User: What is the target, and where does the binder sit on it?

Reply: The target is an addiction module toxin of the RelE/StbE family, from Balneolales. The site is a mostly helical surface with a strand alongside, mixing nonpolar side chains with polar and acidic ones. All the complexes here are computed models, so the outcomes drawn from them are predictions, not measurements.

User: The binder is a nanobody, and these are the sequences.

Target: MRIVWSPTSQRKINEIVDYISKDNVNAALALVEEFEKRVQHLKKHPRSGQMVPALNDEMVRQLVVQSNYLIIYEINKDHIDILTIRHARQDKEESEIKPE

Starting nanobody: QLQLQESGPGLVKPSETLSLTCTVSGGSVSLEIFAWGWIRQPPGKGLEWIGHIGYNGRANYNPSLENRVTISVDTSKNQFSLKLSSVTAADTAVYYCARRLIRRRTGDIYDVDYRGQGTLVTVSS

Backbone model:
């Protein structure tokens, strides 16, 4: 089973790496290594991520990485699509700021 | 774990083409934040950067070698390769495949963060 990184996920990784590597290149490399490690694990355990809340699709799942990032992926017959990466804290802060 | 493994003939005749393949496991050659390349160390000398290939298939080569070097990537096999044409004894070296981080915003290319074990290629009659 192959891993396919979507154009969106490539852009997100580039943005994350650009941001972190300004101050700490080793931290940026370590984070990407963790992303790849978790994603490569899906080849043997494609359903190991949790279903994405609000989606009614058991084939679209997410991995939480370092408590800060969500890797959103889709299980297909012969491959896994890495759809995007989101920063969990950023989404939470936006939700908490705008109750009204 | 990320692993980079060189493969190819250890002996190449003068004037022929040196051809090596690097197989990547535990990671993806298609990740655009990385460039994939080759370095070599001739006997008794320091490391020499040969070139790399990054996202969109763009390759950058050492100017001293650029007219003889081709680096390509095969995403379906998760591999990248080196071809060095018209070899001479001066091309005898240990060849390493390597990964480098690219900062896309600035174009800066960082030092090698992963390197294979190396494979000796001897150019001899």
């Amino acid at each position: 089973m192959r891993i396919v990184w979507s154009p969106t996920s490539q852009r997100k990784i580039n943005e994350i790496v650009d941001y972190i590597s300004k101050d700490n290149v080793n931290a940026a490399l370590a984070l990407v290594e963790e992303f790849e490690k978790r994603v490569q694990h899906l080849k043997k355990h494609p359903r190991s991520g949790q279903m994405v809340p609000a989606l009614n699709d058991e084939m679209v799942r997410q991995l939480v990485v370092q408590s800060n990032y969500l890797i959103i992926y889709e299980i297909n017959k012969d491959h896994i699509d890495i759809l995007t990466i989101r920063h969990a804290r950023q989404d939470k802060e936006e939700s908490e700021i705008k109750p009204e | 774990q990320l692993q980079l493994q060189e493969s190819g003939p250890g002996l190449v005749k003068p004037s022929e083409t040196l051809s090596l393949t690097c197989t990547v496991s535990g990671g993806s050659v298609s990740l655009e934040i990385f460039a994939w390349g080759w370095i070599r160390q001739p006997p008794g000398k320091g490391l020499e950067w040969i070139g790399h290939i990054g996202y969109n298939g763009r390759a950058n080569y050492n100017p001293s070698l650029e007219n003889r070097v081709t680096i390509s990537v095969d995403t379906s096999k998760n591999q990248f390769s080196l071809k060095l044409s018209s070899v001479t004894a001066a091309d005898t070296a240990v060849y390493y495949c390597a990964r480098r981080l690219i900062r896309r915003r600035t174009g800066d290319i960082y030092d090698v963060d992963y390197r294979g074990q190396g494979t000796l290629v001897t150019v001899s009659s």

Numbering is sequential along each chain, with no antibody scheme, and all mutations are in the binder. What happens in the first trial, with isoleucine 33 to valine and arginine 104 to serine?

Reply: The pair is predicted to improve binding and becomes the baseline, the design that carries forward. In CDR1, the smaller Val33 keeps isoleucine's contacts with target Ile13, Asn14, Val17 and Val32. In CDR3, Ser104 lies against target Asn14 as arginine does, and adds a backbone hydrogen bond to target Asp18. Elsewhere, binder Glu32 gains a hydrogen bond to target Asn14, and binder Arg99 moves its salt bridge from target Glu36 to Glu33, which loses its bond to binder Tyr114. Neither mutation can take the credit alone.

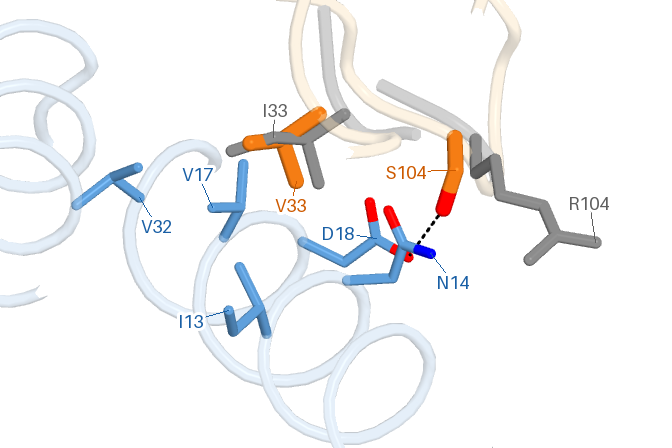
Isoleucine 33 to valine and arginine 104 to serine, old side chains gray and new ones orange, with target Ile13, Asn14, Val17, Asp18 and Val32 in blue. The close-ups each come from a single predicted structure, whose polar contacts are dashed; only those that persist from model to model count as bonds in the text.

User: What about valine 33 to glutamine with arginine 103 to histidine?

Reply: Predicted affinity is far lower, and the baseline stays. The variant has no reliable placement, so its contacts are unknown. Glutamine may be too polar for the largely nonpolar patch under binder Val33, while the CDR3 mutation removes an arginine that touches target Asp18 and Lys22.

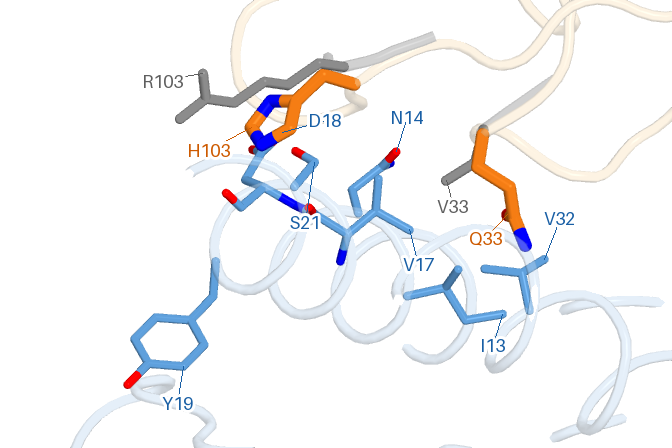
Valine 33 to glutamine and arginine 103 to histidine, laid onto the baseline pose near target Ile13, Val17, Asp18 and Val32.

User: And glutamate 32 to arginine with valine 33 to asparagine?

Reply: These are expected to reduce affinity sharply, and no dependable complex emerges. In the baseline, binder Glu32 rests on target Gln10 and hydrogen bonds to Asn14. Reversing its charge could be costly, as could putting another amide at position 33.

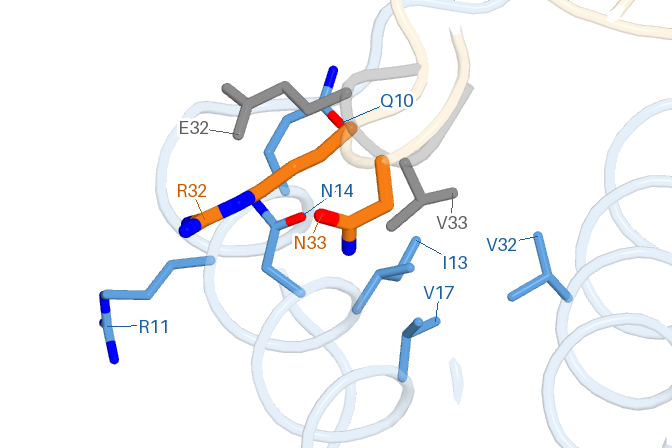
Glutamate 32 to arginine and valine 33 to asparagine, laid onto the baseline pose near target Gln10, Arg11, Ile13 and Asn14.

User: How do leucine 31 to isoleucine and arginine 105 to leucine fare?

Reply: They are predicted to weaken binding greatly, leaving the binder's position uncertain. Leu31 in CDR1 normally lies against target Trp5 and Glu36, and Arg105 in CDR3 against target Asp18. Isoleucine branches nearer the backbone and may fit less well, but losing the positive charge beside Asp18 could matter too.

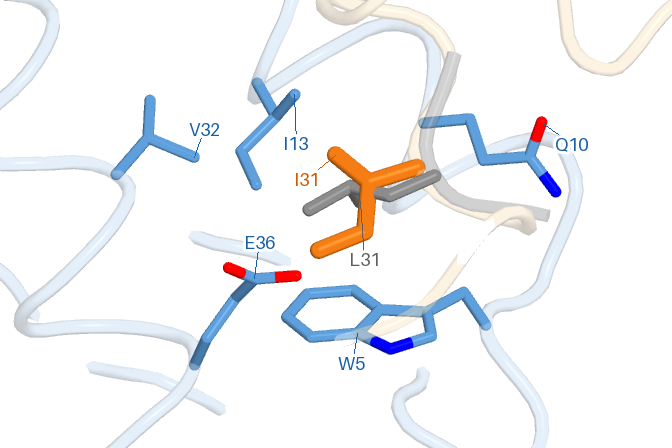
Leucine 31 to isoleucine, with target Trp5, Ile13 and Glu36.

User: What do serine 28 to alanine and glutamate 32 to alanine do?

Reply: This variant is inferior by the score. Both CDR1 positions keep their backbone hydrogen bonds, Ala28 to target Glu36 and Ala32 to target Gln10. Alanine, however, lacks glutamate's packing against Gln10 and its hydrogen bond to target Asn14, which plausibly explains the decline.

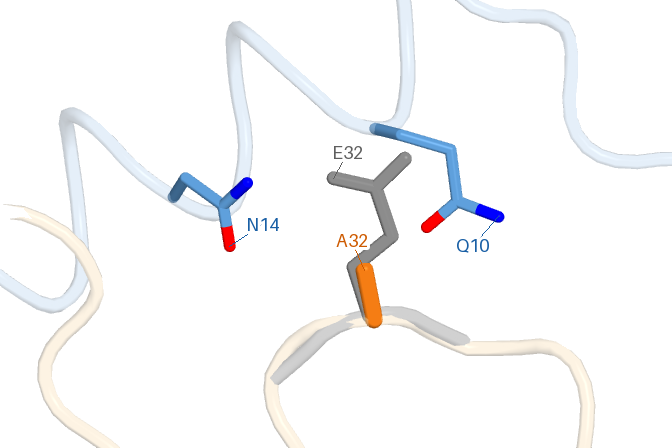
Glutamate 32 to alanine, with target Gln10 and Asn14.

User: What about glycine 27 to tyrosine with arginine 103 to glutamine?

Reply: The pair is predicted to impair binding severely, with no trustworthy arrangement to inspect. Gly27 in CDR1 only grazes target Glu36 and Gln40, so a large ring might crowd that edge or reshape the loop. Binder Arg103, which hydrogen bonds to the backbone of target Asp18, is replaced at the same time.

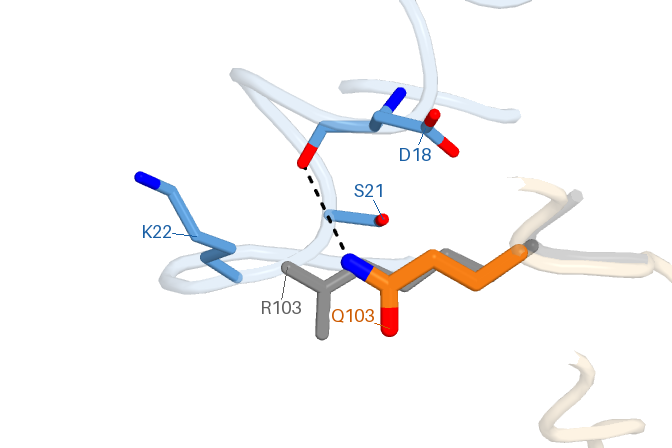
Arginine 103 to glutamine, with target Asp18, Ser21 and Lys22.

User: What comes of glutamate 32 to serine, arginine 105 to lysine and aspartate 113 to valine?

Reply: Together they are expected to enhance affinity, and all three join the baseline. Binder Ser32 keeps the backbone bond to target Gln10, and its hydroxyl bonds to both Gln10 and Asn14. Binder Lys105 stays against target Asp18 without arginine's close approach to target Lys22. Val113 in CDR3 gives up contact with target Leu29 but removes a negative charge near target Glu33. Binder Tyr110 also gains a hydrogen bond to target Ser21, and binder Val112 meets target Leu29. Added bonding and less repulsion between like charges may both contribute.

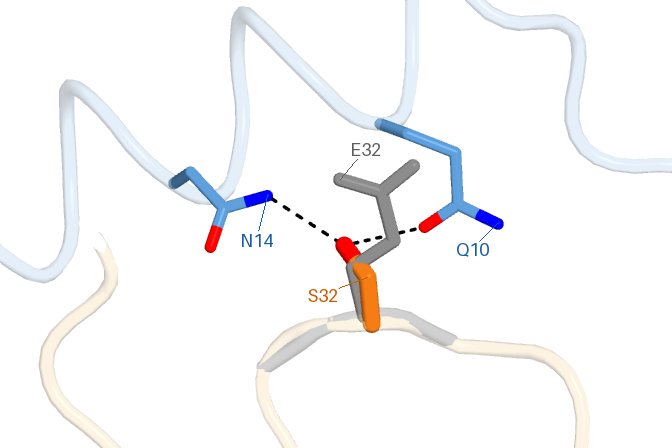
Glutamate 32 to serine, with target Gln10 and Asn14.

User: And glycine 27 to histidine with phenylalanine 34 to histidine?

Reply: Predicted affinity is much lower, and the binder cannot be placed with confidence. Phe34 in CDR1 covers target Leu29 and Val32, nonpolar residues that probably suit a phenyl ring better than polar histidine. Added bulk at position 27 may also hurt.

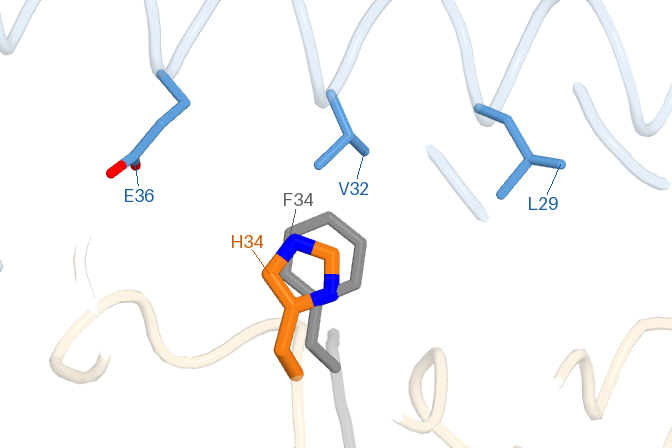
Phenylalanine 34 to histidine, with target Leu29, Val32 and Glu36.

User: How about valine 33 to serine, arginine 103 to serine and lysine 105 to arginine?

Reply: This combination is predicted to weaken binding. Binder Ser33 hydrogen bonds to target Asn14 but loses valine's packing against Ile13, Val17 and Val32. Binder Ser103 gains a bond to target Asp18, which Arg105 now only brushes, and binder Tyr110 loses its bond to target Ser21. The new polar contacts seem not to repay the lost packing.

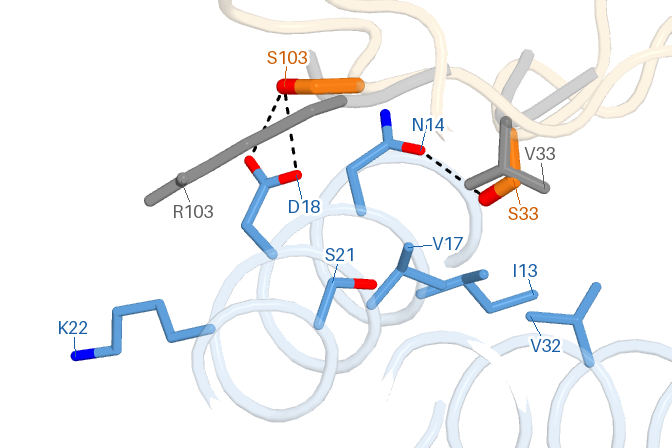
Valine 33 to serine and arginine 103 to serine, with target Ile13, Asn14, Val17 and Asp18.

User: What happens with glycine 26 to serine, serine 30 to tyrosine and arginine 99 to tryptophan?

Reply: The result is far inferior by the score and lacks a credible bound position. In the baseline, Gly26 in CDR1 skims target Gln40, binder Ser30 makes a backbone bond to target Gln10, and Arg99 in CDR3 pairs with target Glu33. Tryptophan cannot form that salt bridge, and two new aromatic side chains may be hard to accommodate.

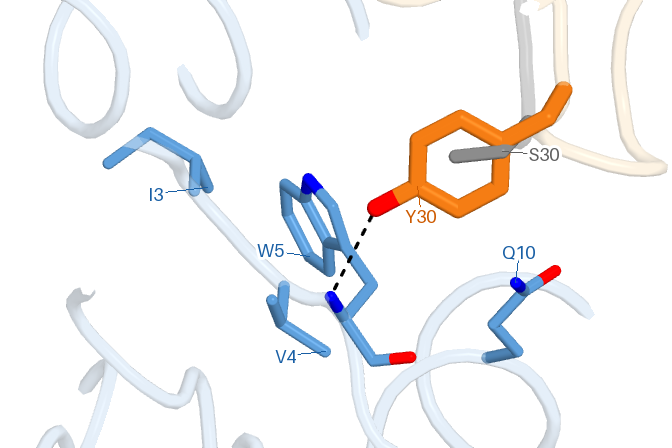
Serine 30 to tyrosine, with target Ile3, Val4, Trp5 and Gln10.

User: And serine 30 to histidine with arginine 99 to serine?

Reply: They are expected to reduce affinity greatly. Binder His30 keeps the backbone bond to target Gln10 and adds contacts with Val4 and Trp5. Binder Ser99, though, loses the salt bridge to target Glu33, and binder Leu101 leaves target Leu29. Binder Tyr114 picks up both partners, but its neutral hydrogen bond may be a poor substitute for a charge pair.

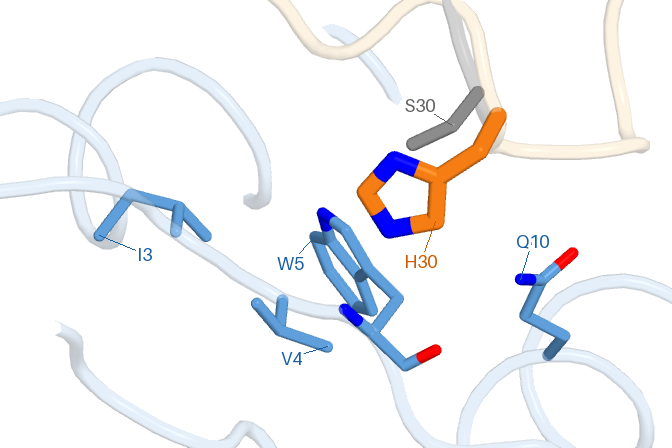
Serine 30 to histidine, with target Ile3, Val4, Trp5 and Gln10.

User: What about serine 32 to glutamine, tyrosine 55 to serine and leucine 101 to arginine?

Reply: These are predicted to impair binding heavily, and the modelled complex is unreliable. Leu101 in CDR3 sits on target Val17 and Leu29, an unlikely home for a charge. Glutamine may also be too long to reproduce serine's bonds to target Gln10 and Asn14. Tyr55 in CDR2 has no consistent target contact to lose.

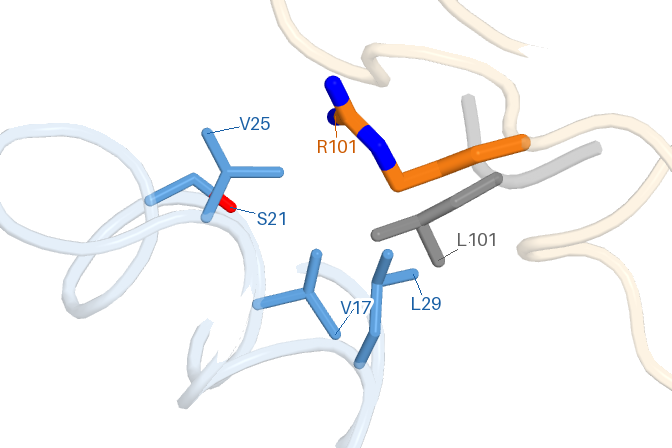
Leucine 101 to arginine, with target Val17, Ser21, Val25 and Leu29.

User: How does the trial of leucine 31 to glutamate and serine 104 to alanine go?

Reply: Predicted affinity is far lower, with no settled placement. Glutamate would put a negative charge against target Trp5 and the acidic Glu36, probably a poor exchange for leucine. Alanine also removes the hydroxyl through which binder Ser104 bonds to target Asp18.

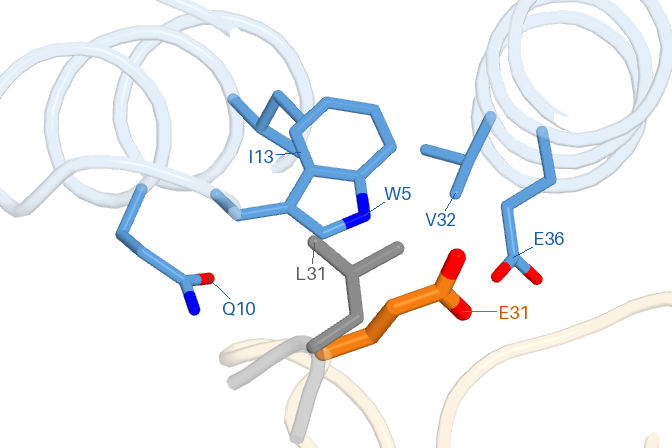
Leucine 31 to glutamate, laid onto the baseline pose near target Trp5, Ile13 and Glu36.

User: And arginine 103 to asparagine with isoleucine 109 to leucine?

Reply: The pair is predicted to strengthen binding, and both mutations enter the baseline. Binder Asn103 only brushes target Asp18, where arginine grazes Asp18, Ser21 and Lys22. Position 109 in CDR3 has no lasting target contact before or after. Binder Leu31 gains contact with target Ile13, while binder Tyr110 loses its bond to target Ser21. These contacts do not clearly explain the gain.

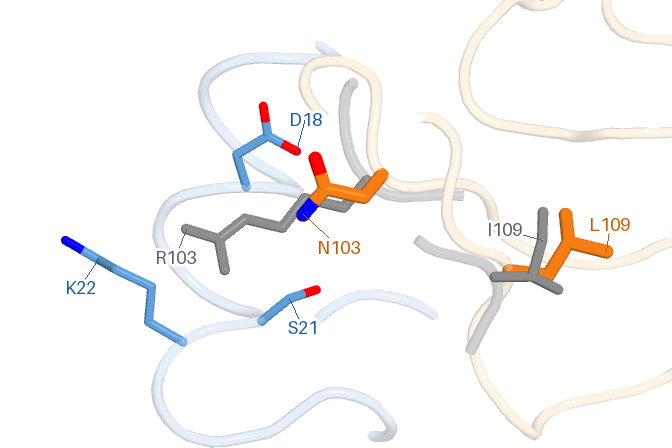
Arginine 103 to asparagine and isoleucine 109 to leucine, with target Asp18, Ser21 and Lys22.

User: What do glycine 27 to tyrosine and serine 32 to leucine do?

Reply: They make the design markedly inferior by the score. Binder Tyr27 gains packing against target Glu33 and Glu36. Binder Leu32 rests on target Gln10 and keeps the backbone bond, but loses serine's side-chain bonds to Gln10 and Asn14. Losing those bonds, or glycine's flexibility, may outweigh the extra packing.

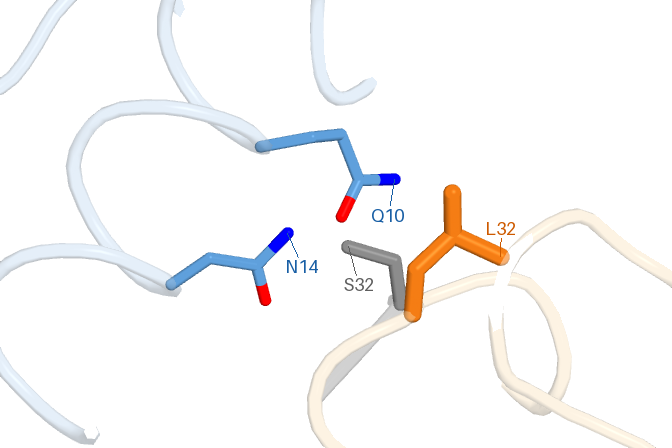
Serine 32 to leucine, with target Gln10 and Asn14.

User: How about leucine 31 to phenylalanine with tyrosine 110 to aspartate?

Reply: This is expected to reduce affinity substantially. Binder Phe31 keeps leucine's partners and adds target Val32, but binder Ser30 and Ser32 lose their bonds to target Gln10, suggesting that the ring displaces the loop. Asp110 in CDR3 retains tyrosine's contact with target Val25 but not with Ser21.

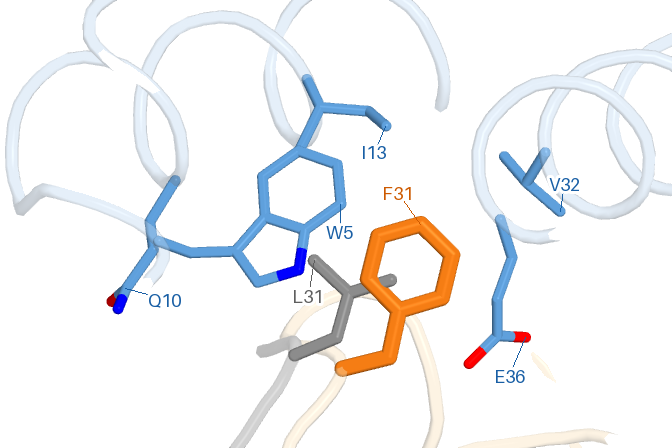
Leucine 31 to phenylalanine, with target Trp5, Gln10, Ile13 and Val32.

User: And glycine 27 to arginine with phenylalanine 34 to arginine?

Reply: They are predicted to weaken binding greatly, and no convincing complex forms. Although target Glu36 is nearby, arginine is probably a poor replacement for the ring covering target Leu29 and Val32. The effect of position 27 again cannot be separated.

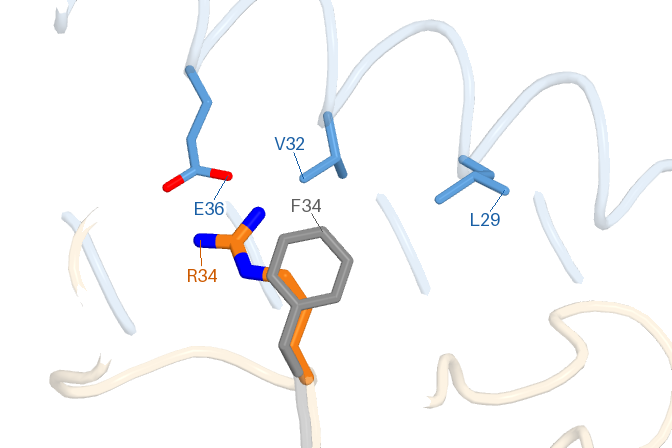
Phenylalanine 34 to arginine, laid onto the baseline pose near target Leu29, Val32 and Glu36.

User: Which design is best overall?

Reply: It is the baseline carrying Ser32, Val33, Asn103, Ser104, Lys105, Leu109 and Val113. Its predicted affinity is far higher than the starting nanobody's, with moderate confidence in the modelled interface.

Final nanobody: QLQLQESGPGLVKPSETLSLTCTVSGGSVSLSVFAWGWIRQPPGKGLEWIGHIGYNGRANYNPSLENRVTISVDTSKNQFSLKLSSVTAADTAVYYCARRLINSKTGDLYDVVYRGQGTLVTVSS

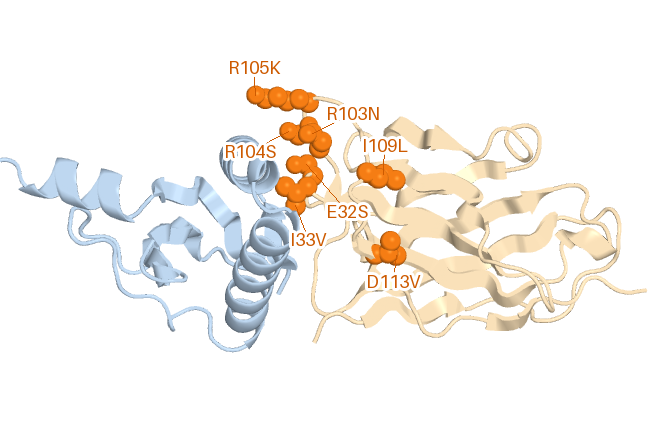
The whole final complex, target pale blue and binder pale orange, with side chains that differ from the start as orange spheres.

User: What does this target want from a binder?

Reply: The predictions favor a nonpolar core: binder Leu31 against target Trp5 and Ile13, binder Val33 against target Ile13, Val17 and Val32, and binder Phe34 over target Leu29 and Val32. From CDR3, Leu101, Tyr110 and Val112 extend that cover across target Val17, Ser21, Val25 and Leu29.

Around the core, they favor small hydrogen-bonding side chains, with binder Ser32 meeting target Gln10 and Asn14 and binder Ser104 meeting target Asp18. Binder Ser28 and Ser30 supply backbone bonds, and binder Arg99 a salt bridge to target Glu33.

Because every trial combines mutations, the preferences at single positions are inferences. With that limit, the predictions favor avoiding polar or charged residues in the core, added bulk at binder positions 27, 30 and 31, and like charges beside target Lys22 and Glu33.